# Substitutions in a nanobody against a plasmid stabilization protein

The target is a plasmid stabilization protein from the Parcubacteria group, possibly a single domain of it.

Target sequence: MAKYIVLTTSLFDREAGKLAKFHRNITDVLSSVIFVLENDPFNNSRHYDIRKLESVKHGEGQFRIRLGQWRIRYDVEDDKVILYSFRDRKEGY

Starting nanobody, numbered sequentially along the chain: EVQLVESGGGTVQPGGSLRLSCEVSGTGFEIISMGWDRQAPGKQRELVATINGDGITNYADSVKGRFAISRDKDKNTVYLEMNNLKPEDTAVYYCDVRYLDESRGRFLRSWGQGTQVTVSS

A model of the two together, with the target as the first chain:
């Protein structure tokens, strides 16, 4: 049940593309993350590895979803989810 | 960059059915998800349905149970079967494809030109 429109920034798009050159699973990770965030970006189901980063301002990616080694930062604005960054866990947030 | 060719729109009476299709062509890309958005006059564009590479589907509440999304894995073609159409379904429907462009090394999203669906009594 999709309730949210997922949008990306140009930085996110470039980071995902660069990671895809070295990691074959990036398309699967993106597919999974987009599905989750279209339905449950606040993790009301408590099924996902999503955390609100209290020290981060809205508009700077207050939420983080983790899937394996991968971390995606995002915000939620009304019915939109905006993806800001896509990182390997060893690169930080 | 991919090319998107939409078809299947038209005018139908309430309760009628339509089937939209969108063929994705080009080289050097990998599809992440396919789907449909729509925009009625004076309204914001909204997500209608998506289908990912594993065949998992997602629908807006307003169309669930009436619309069915599917894809032809061999042709990179996505379909939207619309049943029991209502006047509030009147909109321009856009094919919405997310993909990895191998030559540019970027995650990209493309929309088709749009196809008009009109449901009128």
């Amino acid at each position: 049940m999709a309730k949210y429109i997922v949008l990306t920034t140009s930085l996110f798009d470039r980071e995902a593309g660069k990671l895809a050159k070295f990691h074959r699973n990036i398309t699967d990770v993106l597919s999974s993350v987009i599905f989750v965030l279209e339905n449950d970006p606040f993790n009301n189901s408590r099924h996902y590895d999503i955390r609100k980063l209290e020290s981060v301002k809205h508009g700077e990616g207050q939420f983080r979803i983790r899937l394996g080694q991968w971390r995606i930062r995002y915000d939620v604005e009304d019915d939109k989810v905006i993806l800001y960054s896509f990182r390997d866990r060893k690169e930080g947030y | 960059e991919v090319q998107l060719v939409e078809s299947g729109g038209g005018t139908v009476q309430p309760g009628g059915s339509l089937r939209l299709s969108c063929e994705v062509s080009g080289t050097g890309f990998e599809i992440i998800s396919m789907g449909w958005d729509r925009q009625a006059p004076g309204k914001q564009r909204e997500l209608v349905a998506t289908i990912n590479g594993d065949g998992i589907t997602n629908y807006a509440d307003s169309v669930k149970g009436r619309f069915a999304i599917s894809r032809d894995k061999d042709k990179n073609t996505v379909y939207l079967e619309m049943n029991n159409l209502k006047p509030e379904d009147t909109a321009v429907y856009y094919c919405d494809v997310r993909y990895l462009d191998e030559s540019r090394g970027r995650f990209l999203r493309s929309w088709g030109q749009g196809t008009q669906v009109t449901v009128s009594s």

All structures and binding effects described here come from computation, and none has been measured.

## Trial 1

What does Asn58Arg, in the binder's CDR2, do to the starting design?

It is predicted to bind worse. Asn58 lies against the target's Ala2 and Phe35 and hydrogen-bonds to Glu38, Asn39 and the Ala2 backbone. With arginine, the complex cannot be modelled reliably. A positive charge near Glu38 looks attractive, but the long side chain probably cannot reproduce asparagine's short-range bonds. The starting design remains the running best.

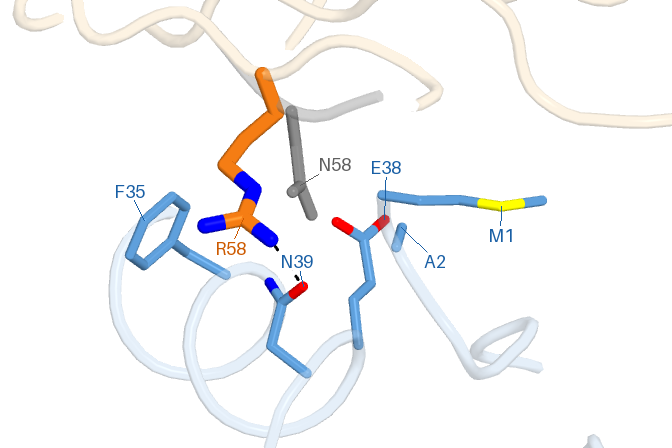
Asn58Arg near the target's Ala2, Phe35, Glu38 and Asn39, with the old side chain gray, the new one orange and target residues blue. Only one of the repeated predictions is pictured each time, with dashes for its possible hydrogen bonds; the text follows the consensus of the predictions, so the two can differ.

## Trial 2

How do Gly28Ser in CDR1, Asn58Lys in CDR2 and Gly105Asp in CDR3 fare together?

Predicted affinity decreases sharply, and no dependable binding geometry emerges. Gly28 has no consistent target contact, and Gly105 only grazes the target's Arg14, Gly17, Lys18 and Lys21. Lysine, like arginine, may be too long to take over Asn58's hydrogen bonds, though losing either glycine could also disturb a loop. The set is dropped.

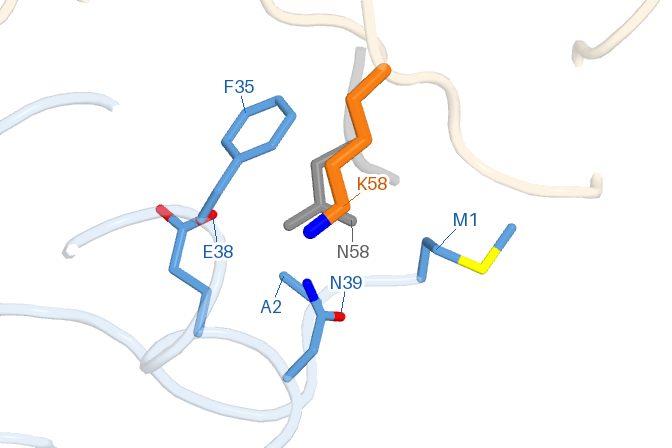
Asn58Lys with the target's Ala2, Phe35, Glu38 and Asn39.

## Trial 3

What follows from Ile56Glu in CDR2?

The variant is predicted to bind far better. Both side chains rest against the target's Phe35, so the local contact does not explain the gain. Elsewhere, the binder's Asn52 gains a hydrogen bond to the Ser31 backbone and its Leu100 reaches Ala16. Its Arg98 loses contact with Ile34, and its Arg109 loses a bond to the Val6 backbone. A small shift in how the binder sits may be responsible. Glu56 enters the running best.

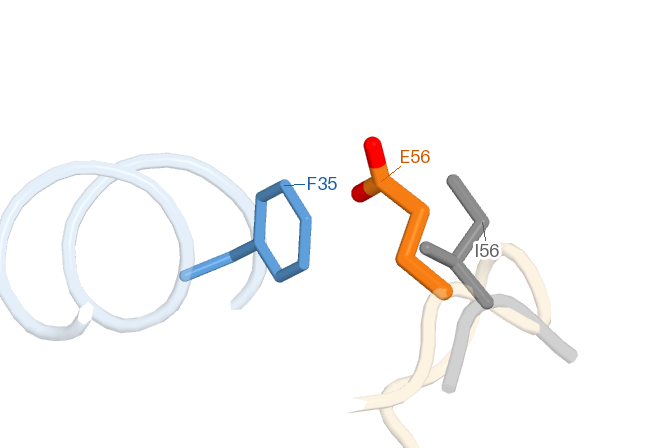
Ile56Glu beside the target's Phe35.

## Trial 4

What is the effect of Phe107Lys in CDR3?

It is computed to be highly unfavorable. The binder's Phe107 nestles among the target's Thr8, Phe12, Asp13, Leu30 and Ile34, and forms a backbone-to-backbone hydrogen bond with Asp13. The lysine variant has no trustworthy placement. Burying a charge in this largely nonpolar pocket is probably costly, even with Asp13 nearby. Phe107 stays.

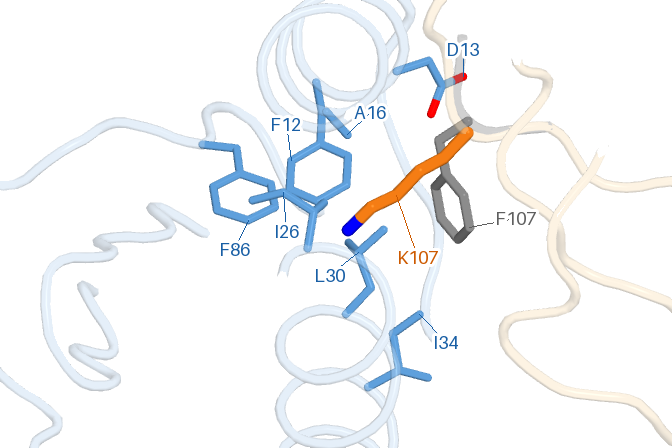
Phe107Lys laid onto the earlier design's pose, with the target's Phe12, Asp13, Leu30 and Ile34.

## Trial 5

How does the running best respond to Glu56Leu, Asn58Gly and Phe107Ile?

The combination is predicted to destabilize the complex greatly. Leu56 still meets the target's Phe35, but Gly58 gives up both that contact and the hydrogen bonds to Glu38 and Asn39. Ile107 touches Asp13, Ala16 and Leu30, losing Thr8, Phe12, Ile34 and the backbone bond to Asp13. The binder's Leu100 also parts from Ala16 and Leu30. The losses at 58 and 107 are both plausible causes and cannot be separated. None of the substitutions is kept.

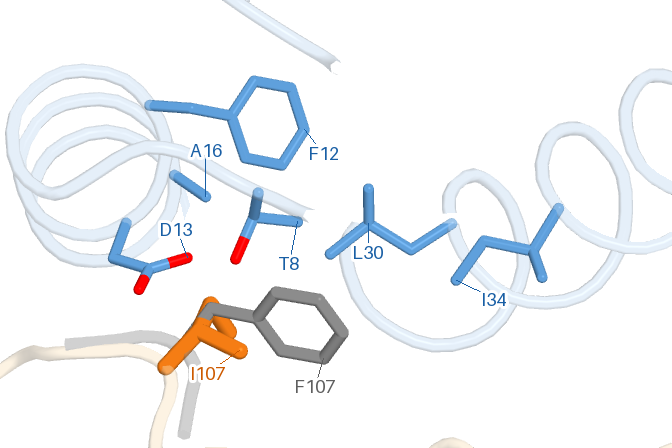
Phe107Ile among the target's Thr8, Phe12, Asp13, Ala16, Leu30 and Ile34.

## Trial 6

What happens when CDR3 takes Leu100Trp, Arg106Trp and Arg109Trp?

This design is predicted to bind much worse. In the running best, Leu100 touches the target's Ala16, Ala20 and Leu30, Arg106 lies against the like-charged Arg14, and Arg109 only brushes Val6 and Leu7. With the tryptophans, the model cannot settle on a complex. Their bulky rings may crowd the interface or reshape the loop, but no single one can be blamed. The running best is unchanged.

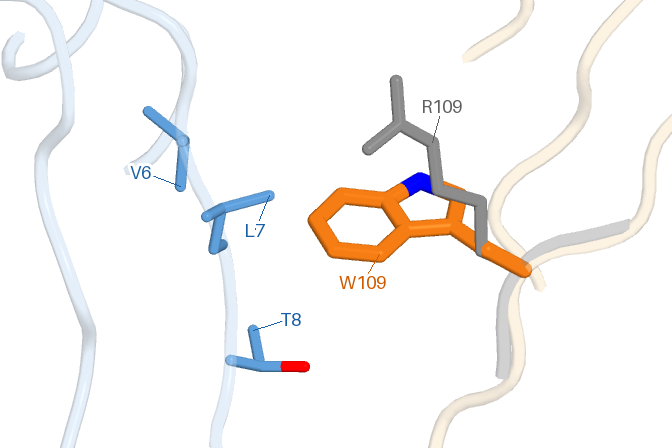
Arg109Trp laid onto the earlier design's pose, beside the target's Val6, Leu7 and Thr8.

## Trial 7

What does Ile32Val in CDR1 change?

Predicted affinity increases. Valine keeps isoleucine's contacts with the target's Thr27, Leu30 and Ser31, while the binder's Leu100 gains Ile26. Removing one methyl group may let the loops settle closer to this helical surface while preserving a branched, nonpolar contact. Val32 is carried forward.

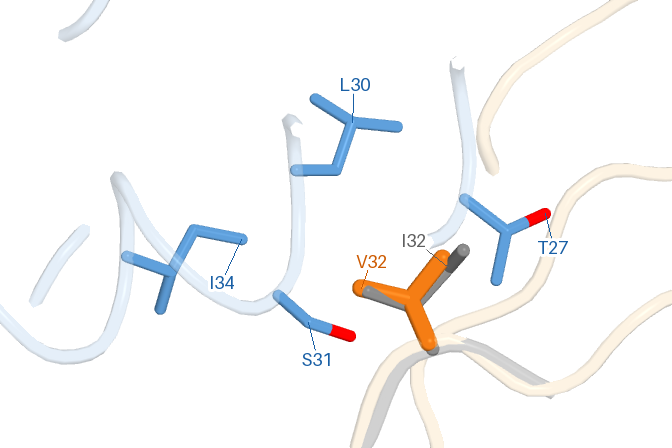
Ile32Val with the target's Thr27, Leu30, Ser31 and Ile34.

## Trial 8

How does Phe107Ser compare with the running best?

It is predicted to be very harmful, and its position on the target is uncertain. Serine is small and polar, so it probably leaves empty the space that the ring fills between the target's Phe12, Leu30 and Ile34. Along with the lysine result, this suggests that the pocket needs nonpolar bulk. The substitution is discarded.

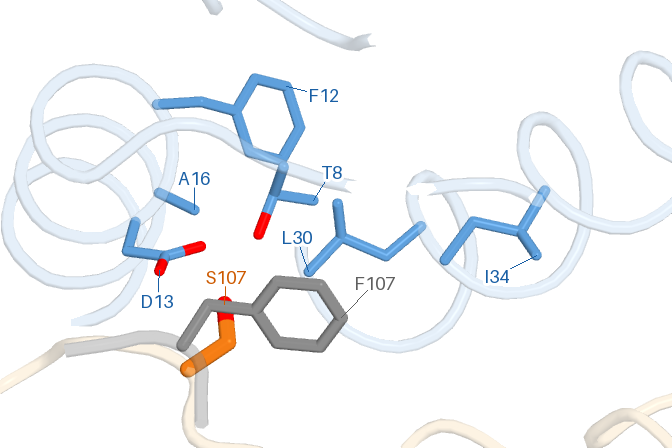
Phe107Ser laid onto the earlier design's pose, with the target's Thr8, Phe12, Asp13, Leu30 and Ile34.

## Trial 9

What comes of combining Asn52Phe and Tyr59Trp in CDR2 with Phe107Leu?

The set is computed to be favorable. Phe52 trades a hydrogen bond to the target's Ser31 backbone for packing against Ser31, Ile34 and Phe35, a surface that suits an aromatic ring. Position 59 stays marginal, skimming Met1 and Ala2 instead of Lys3. Leu107 loses Thr8 and Ile34 but keeps Phe12, Asp13, Leu30 and the backbone bond to Asp13.

Elsewhere in the binder, Arg106 gains packing and a salt bridge with Asp13, Arg98 regains Ile34, and Val32 loses Thr27. No substitution can be credited alone, and all three join the running best.

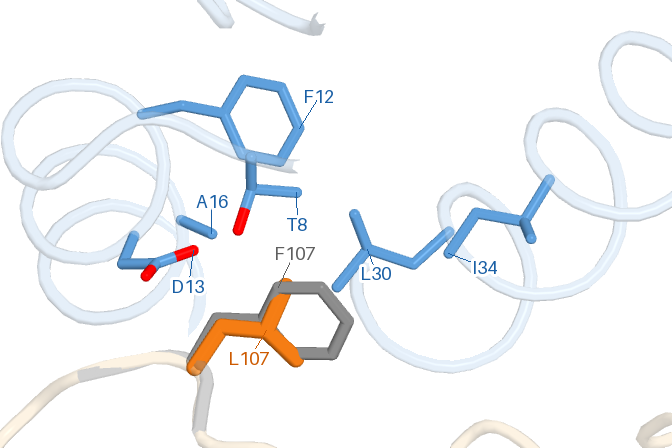
Phe107Leu among the target's Thr8, Phe12, Asp13, Ala16, Leu30 and Ile34.

## Trial 10

What does Arg98Thr in CDR3 do?

Predicted affinity decreases steeply. The binder's Arg98 lies along the target's Ile34 and hydrogen-bonds to the backbone of Val6, in a strand. No reliable complex is obtained with threonine, which is probably too short to do either job. Arg98 is retained.

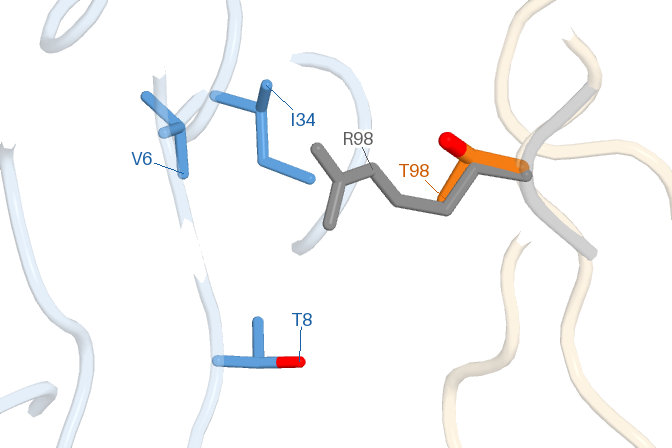
Arg98Thr laid onto the earlier design's pose, with the target's Val6, Thr8 and Ile34.

## Trial 11

How does the design fare with Arg106Pro?

It is predicted to bind far worse. Proline still touches the target's Asp13 and Arg14, but the salt bridge to Asp13 is gone. The binder's Leu100 loses Ala16 and Ile26, and its Gly53 loses a backbone hydrogen bond to Ser31. New contacts from the binder's Leu47, Thr50 and Asn58, to Lys3, Glu38 and the Phe35 backbone respectively, do not compensate. The missing charge is a likely cause, perhaps compounded by proline's rigidity. Arg106 stays.

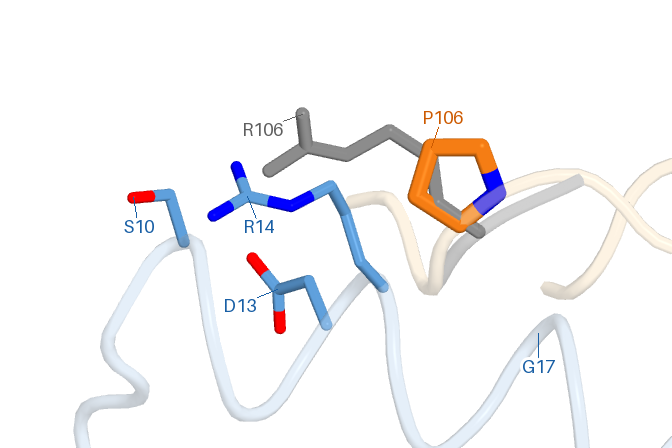
Arg106Pro near the target's Ser10, Asp13, Arg14 and Gly17.

## Trial 12

What is the result of Leu100Ile?

The substitution is predicted to be harmless, with no clear gain. Isoleucine keeps the target's Ala16, Ala20, Thr27 and Leu30 but loses Ile26, while the binder's Glu30 and Val32 gain packing against Thr27. This patch appears to accept either aliphatic shape. The running best keeps Leu100.

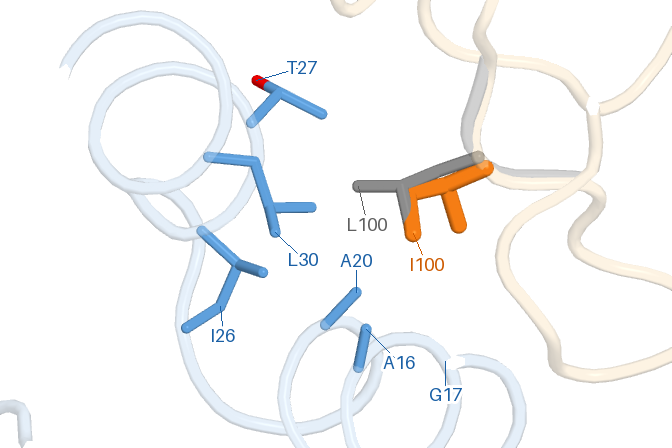
Leu100Ile with the target's Ala16, Ala20, Ile26, Thr27 and Leu30.

## Trial 13

How do Ile31Leu, Arg106Tyr and Leu107Arg act together?

They are predicted to destabilize the complex severely, leaving its geometry unresolved. The binder's Ile31 has only a glancing contact with the target's Thr27. Tyr106 cannot form a salt bridge with Asp13, and Arg107 brings a charge to the position facing Phe12 and Leu30. Either could account for the result, though neither is isolated here. The set is not adopted.

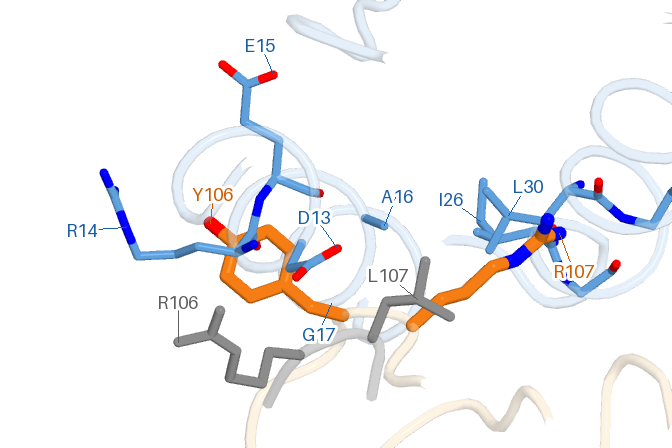
Leu107Arg and Arg106Tyr laid onto the earlier design's pose, with the target's Asp13, Arg14, Ala16 and Leu30.

## Trial 14

What is the effect of Thr50Asp in CDR2?

It is computed to be strongly unfavorable. The binder's Thr50 makes only faint contact with the target's Glu38, whereas aspartate sets a negative charge close to it. Repulsion probably outweighs the salt bridge that the binder's Arg98 gains with Glu38. Even a position with little contact can be sensitive to charge. Thr50 remains.

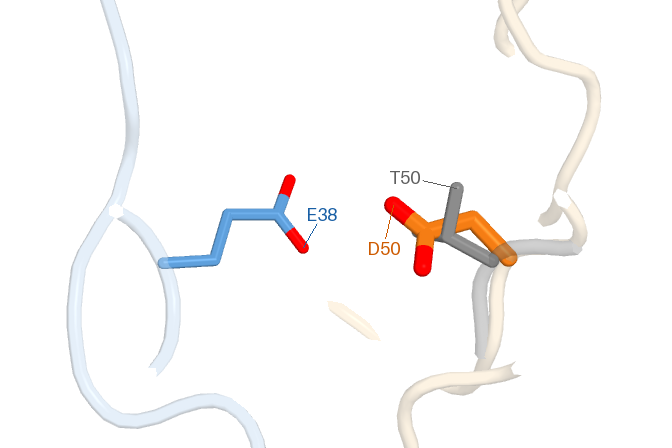
Thr50Asp beside the target's Glu38.

## Trial 15

What happens with Val32Gln?

The variant is predicted to bind much worse. Val32 sits against the target's Leu30 and Ser31, and its backbone hydrogen-bonds to Ser31. The glutamine variant is modelled in a different pose, with Gln32 touching Leu67 and bonding to the Gly68 backbone. A longer, polar side chain probably does not fit the original site. Val32 is kept.

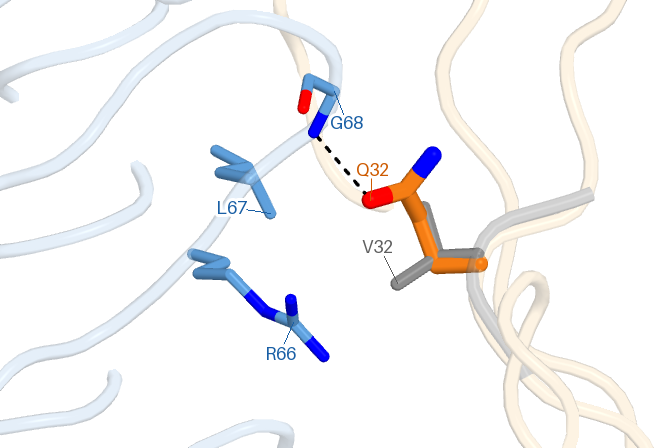
Val32Gln with the old binder laid onto the new pose, near the target's Arg66, Leu67 and Gly68.

## Trial 16

How does Arg106His compare with the running best?

Predicted affinity decreases greatly. Histidine maintains contact with the target's Asp13 and Arg14 but, being shorter and mostly uncharged, forms no salt bridge. Proline loses the same interaction, which suggests that merely occupying this spot is not enough. Arg106 is retained.

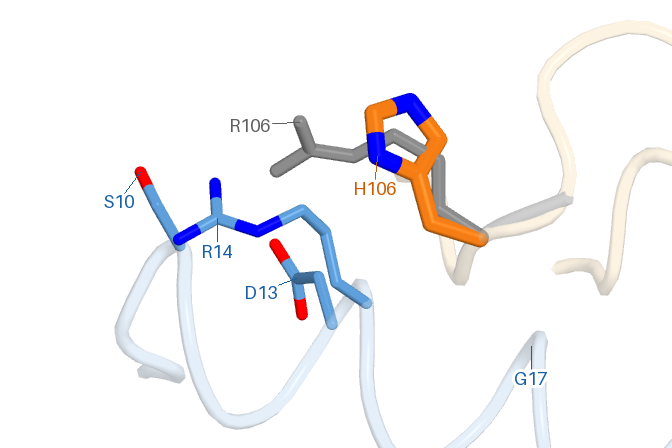
Arg106His near the target's Ser10, Asp13, Arg14 and Gly17.

## The final design

The best design overall comes from trial 9 and carries Ile32Val, Asn52Phe, Ile56Glu, Tyr59Trp and Phe107Leu. It is predicted to bind far better than the start, and its interface is modelled with confidence.

Final sequence: EVQLVESGGGTVQPGGSLRLSCEVSGTGFEIVSMGWDRQAPGKQRELVATIFGDGETNWADSVKGRFAISRDKDKNTVYLEMNNLKPEDTAVYYCDVRYLDESRGRLLRSWGQGTQVTVSS

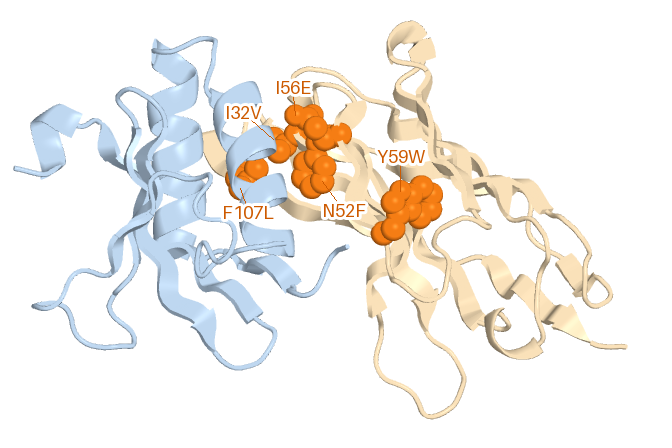
The final complex, with the target pale blue, the binder pale orange and side chains that differ from the start as orange spheres.

## What this target wants from a binder

The predictions favor nonpolar side chains against the target's helices. Binder position 107 suits leucine or phenylalanine beside Phe12 and Leu30, with a backbone bond to Asp13. Position 100 accepts leucine or isoleucine against Ala16, Ala20 and Leu30, and position 32 prefers a compact valine beside Leu30 and Ser31. Phe52 covers Ile34 and Phe35, although its contribution is not isolated.

They also favor well-placed polar groups on the binder: Asn58 bonding to Glu38 and Asn39, Arg98 reaching the Val6 backbone, and Arg106 pairing with Asp13. Glutamate is preferred to isoleucine at 56, for reasons the contacts leave unclear.

The predictions argue against charged or small polar residues at 107, long basic residues at 58, glutamine at 32, and a negative charge at 50 next to the target's Glu38. They also disfavor shortening Arg98, replacing Arg106 with an uncharged residue, and loading CDR3 with several tryptophans at once.